Biochemist: Which surface does this minibinder cover on its target, a bacterial MmcQ-like protein?

The target sequence is: MDFLSTQKYILNKHQAKEMFPSGPDMAVYKVCHKMFATLTAEGGVPRVSLKCDPDLALQLREQYPAVRPGFQMNKKHWNTIILDGSVPSAQIQRMIDHSYQLIVDNLPTADRDRLLAAKP

The starting binder is: MSEEEEEEEEDERERREARRQNRYWIRELARKFLKAAEAGDEKKARKLARKIKQFIIRTRDPELYRFAVEFLEREDPRKAEVFKKLVKEV

A model of the two together, with the target as the first chain:
Amino acid sequence: MDFLSTQKYILNKHQAKEMFPSGPDMAVYKVCHKMFATLTAEGGVPRVSLKCDPDLALQLREQYPAVRPGFQMNKKHWNTIILDGSVPSAQIQRMIDHSYQLIVDNLPTADRDRLLAAKP
Amino acid sequence: MSEEEEEEEEDERERREARRQNRYWIRELARKFLKAAEAGDEKKARKLARKIKQFIIRTRDPELYRFAVEFLEREDPRKAEVFKKLVKEV
């Protein structure tokens, strides 16, 4: 997946919002004020960072050389994927879904209820 | 205020901050464009125009193009015309 297709998939997540707090080359994605993804354009090859279950994160790093410990993030709970084509698009999409769901599942009940009640 | 109203205000504050960040980066890139164009560094000026265009596309906010043009027109109208032409090319 390239930068724009990855961005589009992330923003299709319900109530996802995009910000550029650190520069025009790094997008930060939040749901209910909590970060679930970052996406960079710097350096020619895009990178996406996603929250992940710690055990699954280790498994994915073993399976895919392009999956690395989270860059500038908690390395136990975050992976960075180098979008060089070696990780299948379907796998990247599942990792985006997983990150989003981890954040949503850890929201306070009131915030999760408001999120689910919001129209698509 | 109710909890629902507080959350809506927090959401609007977050959206306003995101817009403010986007405008800040546009101004910074536009200033660099002006500096390169004043120095006659056409290659760097074209690169910066491309960066501004790509950032506007990434945000999906066409109002940022208008903001960039308005900022450049206030600073140097001739360079603003150069910018508009370069954005159409790149």

Structural biologist: Mainly the target's loop from Phe20 to Asp25, with nearby Met19 and His33 and the helix carrying Phe3 and Gln7. Two binder helices lie across this surface. All the structures and outcomes we discuss are computed predictions, not measurements. Each design mutates the best binder so far, which we call the parent.

Biochemist: Take Arg15Pro with Phe55Tyr. Arg15 sits near the target's like-charged Lys17, and Phe55 rests on target Phe20 and Pro24. What happens?

Structural biologist: The design is inferior by the score, and its placement is uncertain. Proline may disrupt the first helix, or the added hydroxyl may suit a nonpolar patch poorly.

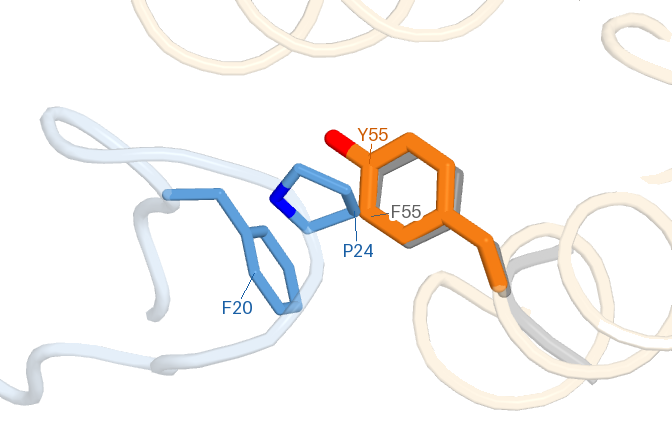
Phe55Tyr beside target Phe20 and Pro24, with the old side chain gray, the new one orange and target residues blue. Dashes in these pictures mark polar contacts in a single prediction; some don't hold up in repeat predictions, and the text doesn't count them.

Biochemist: What about Trp25Tyr with Phe55Leu? Besides the Phe55 contacts, this involves Trp25, which covers target Ser22, Gly23 and Pro24 and hydrogen-bonds to the target's Phe20 backbone.

Structural biologist: The modelled interface deteriorates sharply, leaving no reliable binding mode. Both side chains shrink, so the loop probably loses cover, though neither mutation can be singled out.

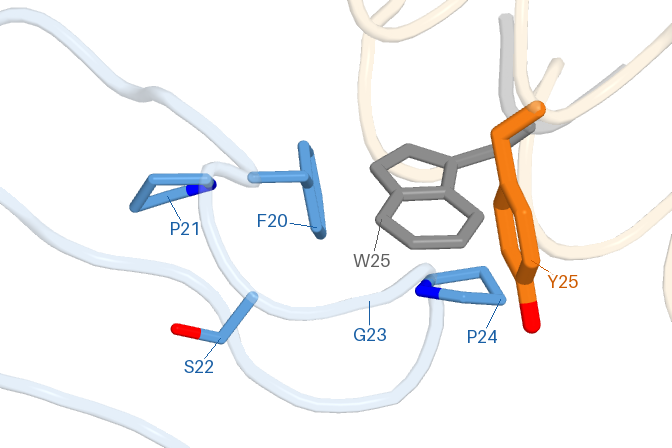
Trp25Tyr, overlaid on the parent's pose, with target residues Phe20 through Pro24.

Biochemist: And Phe55Tyr with Arg58Asp? In the second helix, Arg58 touches target Phe3, hydrogen-bonds to the target's Pro24 backbone and pairs with its Asp25. Its own backbone bonds to target Gln7.

Structural biologist: That is predicted to be very damaging, with no dependable placement. Aspartate might repel target Asp25, but the tyrosine could also contribute.

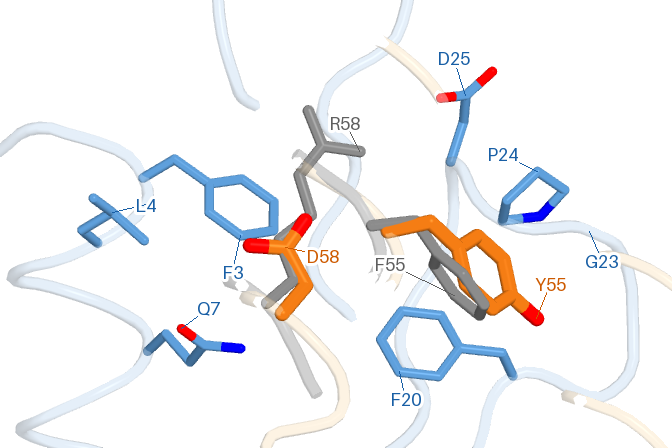
Arg58Asp and Phe55Tyr, overlaid on the parent's pose, near target Phe3, Phe20, Pro24 and Asp25.

Biochemist: How does Phe55Leu fare alone, replacing the ring against target Phe20 and Pro24?

Structural biologist: It is expected to be a much weaker binder, and the model cannot settle where it sits. Being hydrophobic is apparently not enough here. A flat aromatic face probably fits those two target rings better than a branched chain does.

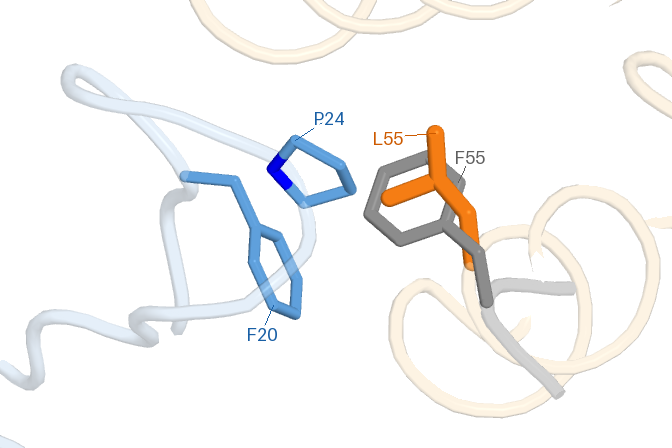
Phe55Leu, overlaid on the parent's pose, beside target Phe20 and Pro24.

Biochemist: Consider Asp11Gln, Phe55Tyr and Arg58Val. Asp11 forms a salt bridge with target Lys17, while the other two positions face the loop and target Phe3.

Structural biologist: By the score, this is far inferior, and no trustworthy complex emerges. It removes the charges behind two salt bridges and alters the ring at 55, so the cause stays open.

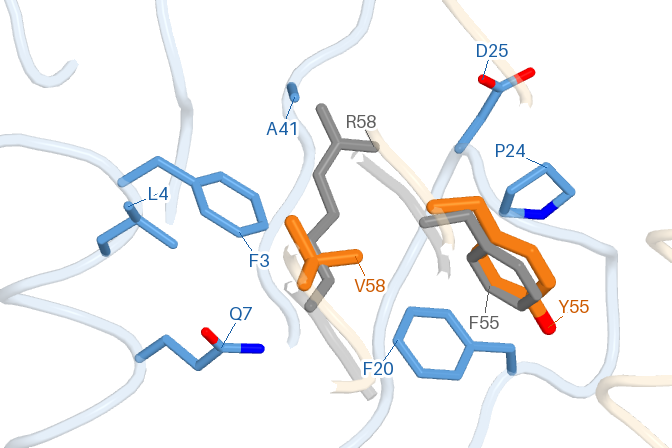
Arg58Val and Phe55Tyr near target Phe3, Gln7, Phe20, Pro24 and Asp25.

Biochemist: Glu10 in the first helix leans on target His33. What does Glu10Thr do?

Structural biologist: It is predicted to be tolerated, with essentially no change, and the parent stays. Threonine still touches His33, suggesting that this contact needs no charge. The bridge from binder Asp11 to target Lys17 disappears at no evident cost.

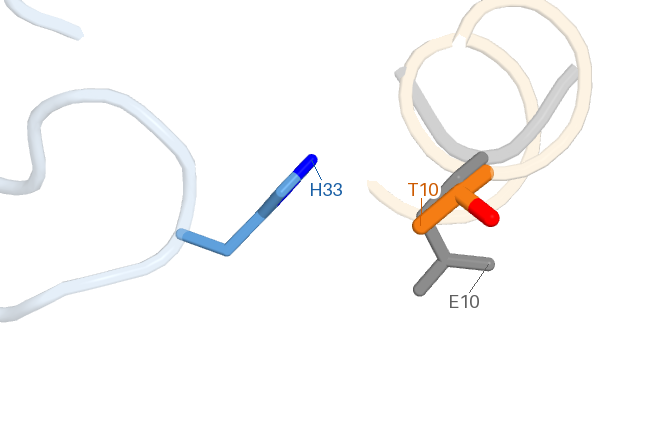
Glu10Thr beside target His33.

Biochemist: What of Arg58Ile alone, replacing the arginine that reaches target Phe3, Pro24 and Asp25?

Structural biologist: The modelled interface improves, making this the new parent. Isoleucine gives up the salt bridge and the bond to Pro24, but keeps the backbone bond to Gln7 and nestles against both Phe3 and Phe20 of the target. Filling the space between those rings seems worth more than the polar contacts.

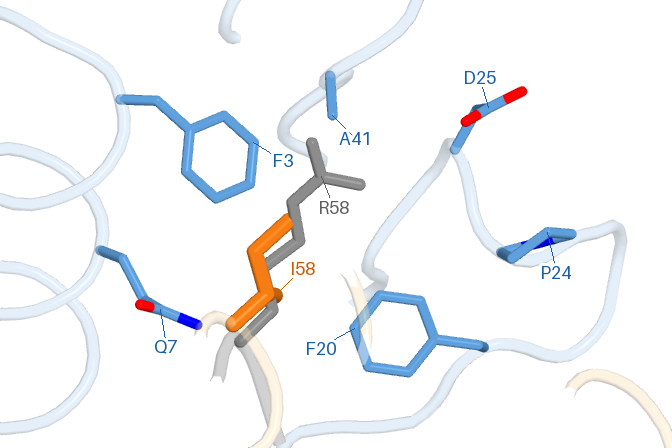
Arg58Ile among target Phe3, Gln7, Phe20, Pro24 and Asp25.

Biochemist: Binder Ala18 only grazes the target's Glu18 and Met19. How does Ala18Ser compare?

Structural biologist: It is superior by the score and is carried forward. Serine brushes the same residues just as lightly, so the contacts do not explain the gain.

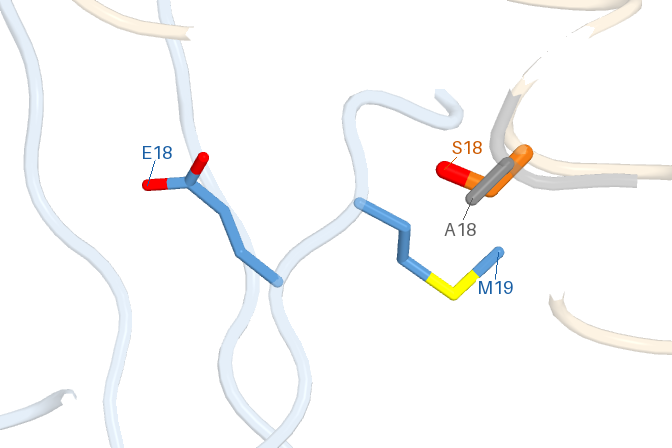
Ala18Ser beside target Glu18 and Met19.

Biochemist: Next come Gln54Phe and Ile57Leu, in the second helix. Neither original residue makes a lasting contact with the target.

Structural biologist: The pair is predicted to be advantageous, and both enter the parent. Phe54 meets target Phe3 and Ala41, while Leu57 reaches target Leu4. Together they probably extend the hydrophobic patch around binder Ile58.

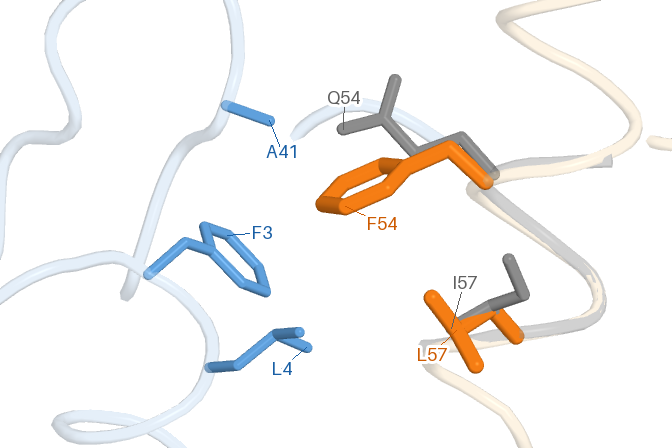
Gln54Phe and Ile57Leu with target Phe3, Leu4 and Ala41.

Biochemist: Suppose that ring on target Phe3 and Ala41 is replaced, with Phe54Ile?

Structural biologist: The modelled interface deteriorates badly. Isoleucine makes no consistent target contact, and a new salt bridge from binder Glu7 to target Arg114 fails to compensate. The ring's reach seems to matter, since Leu57 alone does not preserve the gain.

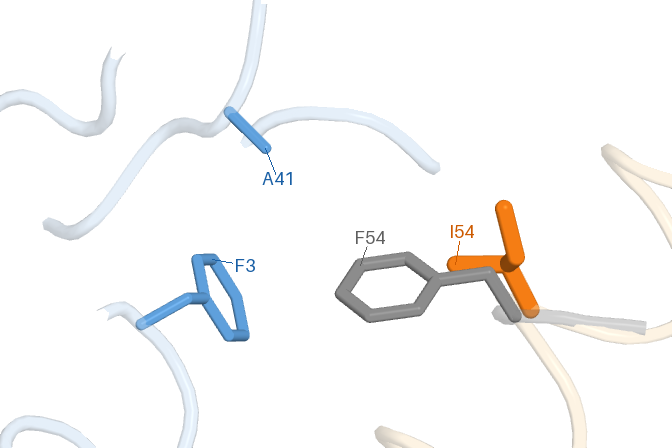
Phe54Ile near target Phe3 and Ala41.

Biochemist: How about Arg15Gln, Ala37Leu and Arg60Tyr? Arg15 lies near target Lys17, Ala37 has no regular target contact, and Arg60, in a binder loop, pairs with target Glu18.

Structural biologist: This is expected to be a stronger binder, and all three mutations are kept. Tyr60 lies against target Gln7 and Leu11 and hydrogen-bonds to Gln7. Gln15 and Leu37 make no persistent target contacts, and a bridge from binder Glu3 to target Arg114 is lost. The tyrosine's packing or relief of repulsion near Lys17 could explain the gain, but neither is isolated.

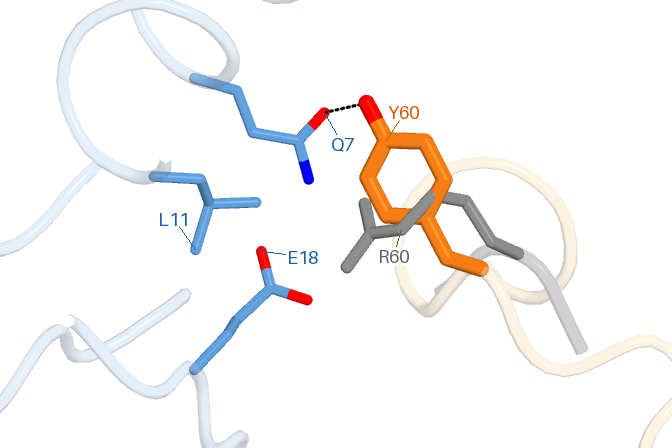
Arg60Tyr with target Gln7, Leu11 and Glu18.

Biochemist: Take Glu14Leu, Ile58His and Thr59Met. Glu14 touches target Met19, hydrogen-bonds to His33 and pairs with Lys30. Ile58 sits between target Phe3 and Phe20, and Thr59 also touches Phe20.

Structural biologist: The combination is predicted to be severely damaging, and the binder's position becomes uncertain. Leucine cannot make glutamate's polar bonds, histidine brings polarity between two nonpolar rings, and methionine may crowd Phe20. Any of these could be responsible.

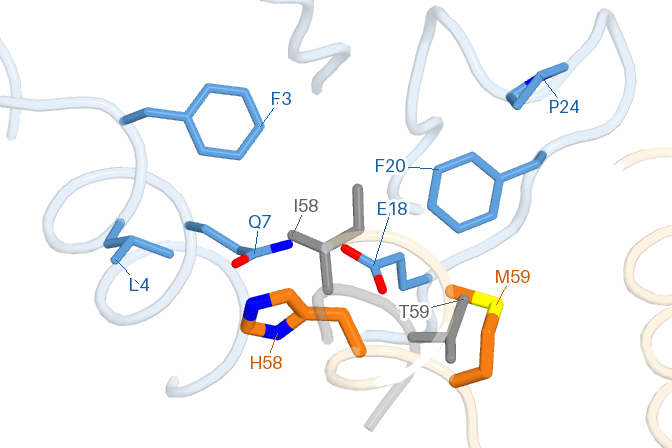
Ile58His and Thr59Met near target Phe3, Gln7, Phe20 and Pro24.

Biochemist: And Glu14Asp, Leu29Lys and Phe55Met? Glu14 has those same partners, Leu29 touches target Pro24, and Phe55 covers target Phe20 and Pro24.

Structural biologist: That design is greatly inferior by the score, with no convincing arrangement of the complex. Aspartate may be too short for target Lys30 and His33, while Pro24 loses an aromatic neighbor and gains a charged one. The effects cannot be separated.

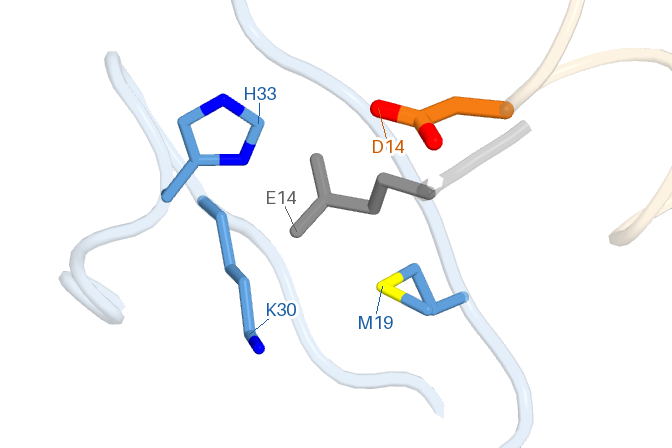
Glu14Asp with target Met19, Lys30 and His33.

Biochemist: What does Glu10Gln do, at the position touching target His33?

Structural biologist: The modelled interface is about unchanged, so the parent keeps glutamate. Glutamine maintains the contact, as threonine does, again suggesting that the charge is dispensable.

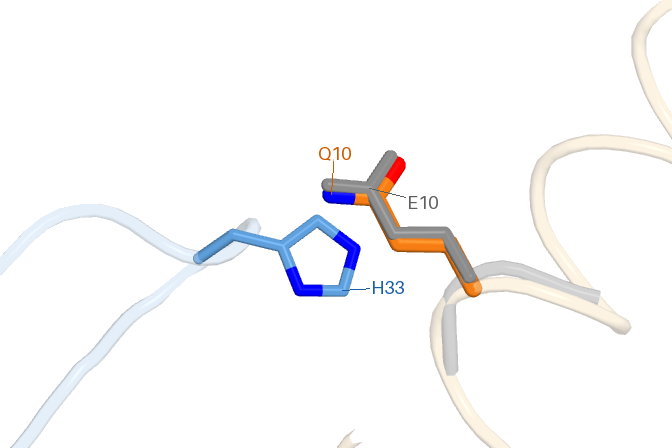
Glu10Gln beside target His33.

Biochemist: Consider Trp25Arg, Phe55Leu and Thr59Gly. All three original residues contact the target loop, Trp25 along its length and the others at or around Phe20.

Structural biologist: A far weaker binder is expected, and the model finds no secure placement. Phe55Leu is already very damaging alone in the starting design's prediction, so this says little about the other two mutations.

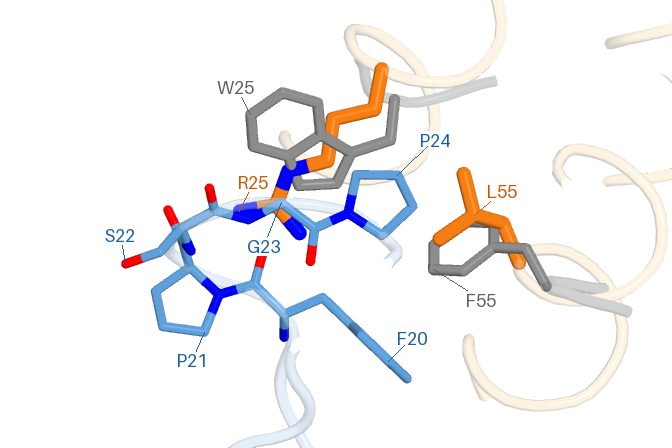
Trp25Arg and Phe55Leu, overlaid on the parent's pose, with target residues Phe20 through Pro24.

Biochemist: What about Glu3Pro with Phe54Val? Glu3 just brushes target Ala110, and in the current parent Phe54 lies on target Phe3 and Leu4.

Structural biologist: The modelled interface deteriorates drastically, and the docking is unreliable. Valine probably falls short of the target helix, as isoleucine does, although a contribution from the proline cannot be excluded.

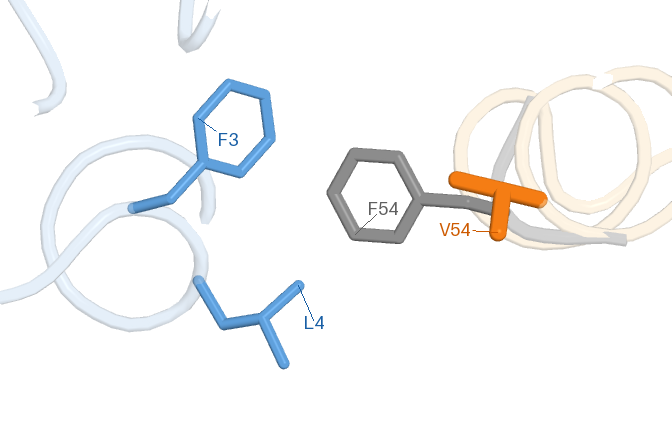
Phe54Val near target Phe3 and Leu4.

Biochemist: Binder Ser18 now rests against target Met19. How does Ser18Gln turn out?

Structural biologist: It is predicted to be highly damaging. Glutamine hydrogen-bonds to the target's Glu18 backbone, and binder Gln21 gains a bond to the target's Phe20 backbone. However, binder Glu7, Glu10 and Asp11 all lose contacts with target His33. The longer side chain probably shifts the first helix, so extra hydrogen bonds come at the expense of overall fit.

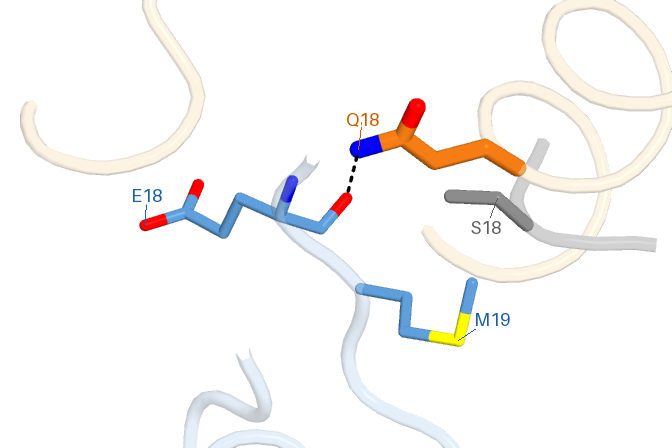
Ser18Gln beside target Glu18 and Met19.

Biochemist: And Ser18Ala, Glu38Asp and Ile58Arg together? Ser18 touches target Met19, Glu38 has no stable target contact, and Ile58 lies against target Phe3 and Phe20.

Structural biologist: The score puts this far below the parent, and its binding mode is unresolved. It reverses two mutations that are each predicted to help, which probably explains much of the drop. The role of Glu38Asp is unknown.

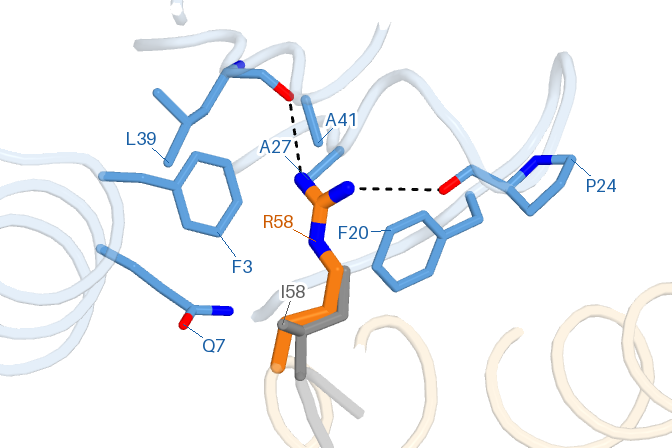
Ile58Arg among target Phe3, Gln7, Phe20, Pro24 and Leu39.

Biochemist: What happens with Trp25Arg alone, replacing the indole that covers target Ser22 to Pro24 and bonds to the Phe20 backbone?

Structural biologist: It is expected to be a much weaker binder, with no well-defined position on the target. Arginine can donate hydrogen bonds, but it probably cannot replace a broad, rigid ring lying along the loop.

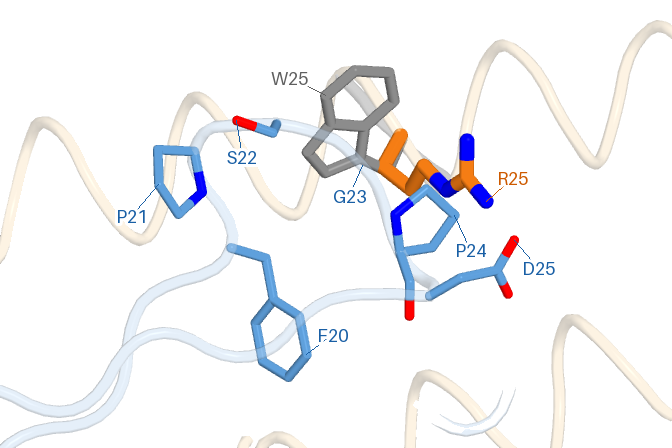
Trp25Arg, overlaid on the parent's pose, with target residues Phe20 through Asp25.

Biochemist: Which design is best overall, then?

Structural biologist: The one carrying Arg15Gln, Ala18Ser, Ala37Leu, Gln54Phe, Ile57Leu, Arg58Ile and Arg60Tyr. It is far superior to the starting design by the score, and its interface is confidently predicted.

Its sequence is: MSEEEEEEEEDEREQRESRRQNRYWIRELARKFLKALEAGDEKKARKLARKIKFFILITYDPELYRFAVEFLEREDPRKAEVFKKLVKEV

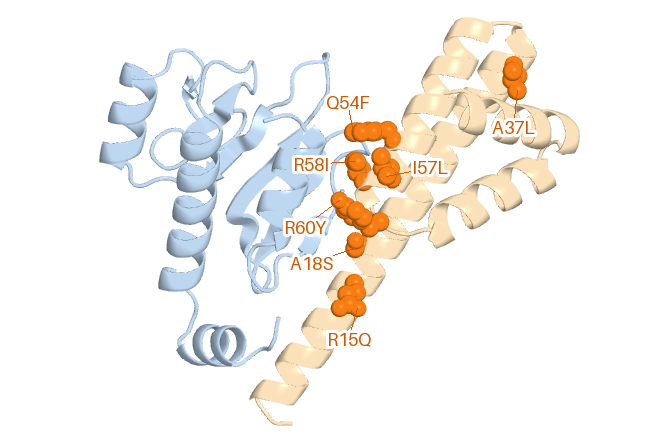
The whole final complex, with the target pale blue, the binder pale orange and side chains that differ from the start shown as orange spheres.

Biochemist: So what does this target want from a binder?

Structural biologist: The predictions favor a continuous hydrophobic surface across the target's loop and first helix. On the binder, that means tryptophan at 25 along the loop, phenylalanine at 55 against target Phe20 and Pro24, isoleucine at 58 between target Phe3 and Phe20, and phenylalanine at 54 reaching target Phe3 and Leu4. Tyrosine at 60 extends the surface to target Gln7 and Leu11, though its benefit is seen only in combination.

At the polar edge, the best model has binder Glu7, Asp11 and Glu14 bonding to target His33, Glu14 also pairing with target Lys30, and binder Lys51 pairing with target Asp25. Position 18 favors a small residue, with serine the best of those tried, while position 10 accepts glutamate, threonine or glutamine.

The predictions argue against branched aliphatic residues at 54 or 55, arginine at 25 or 58, and a long side chain at 18. They also suggest that a new salt bridge or hydrogen bond is a poor trade here if it costs aromatic packing or the first helix's fit against target His33.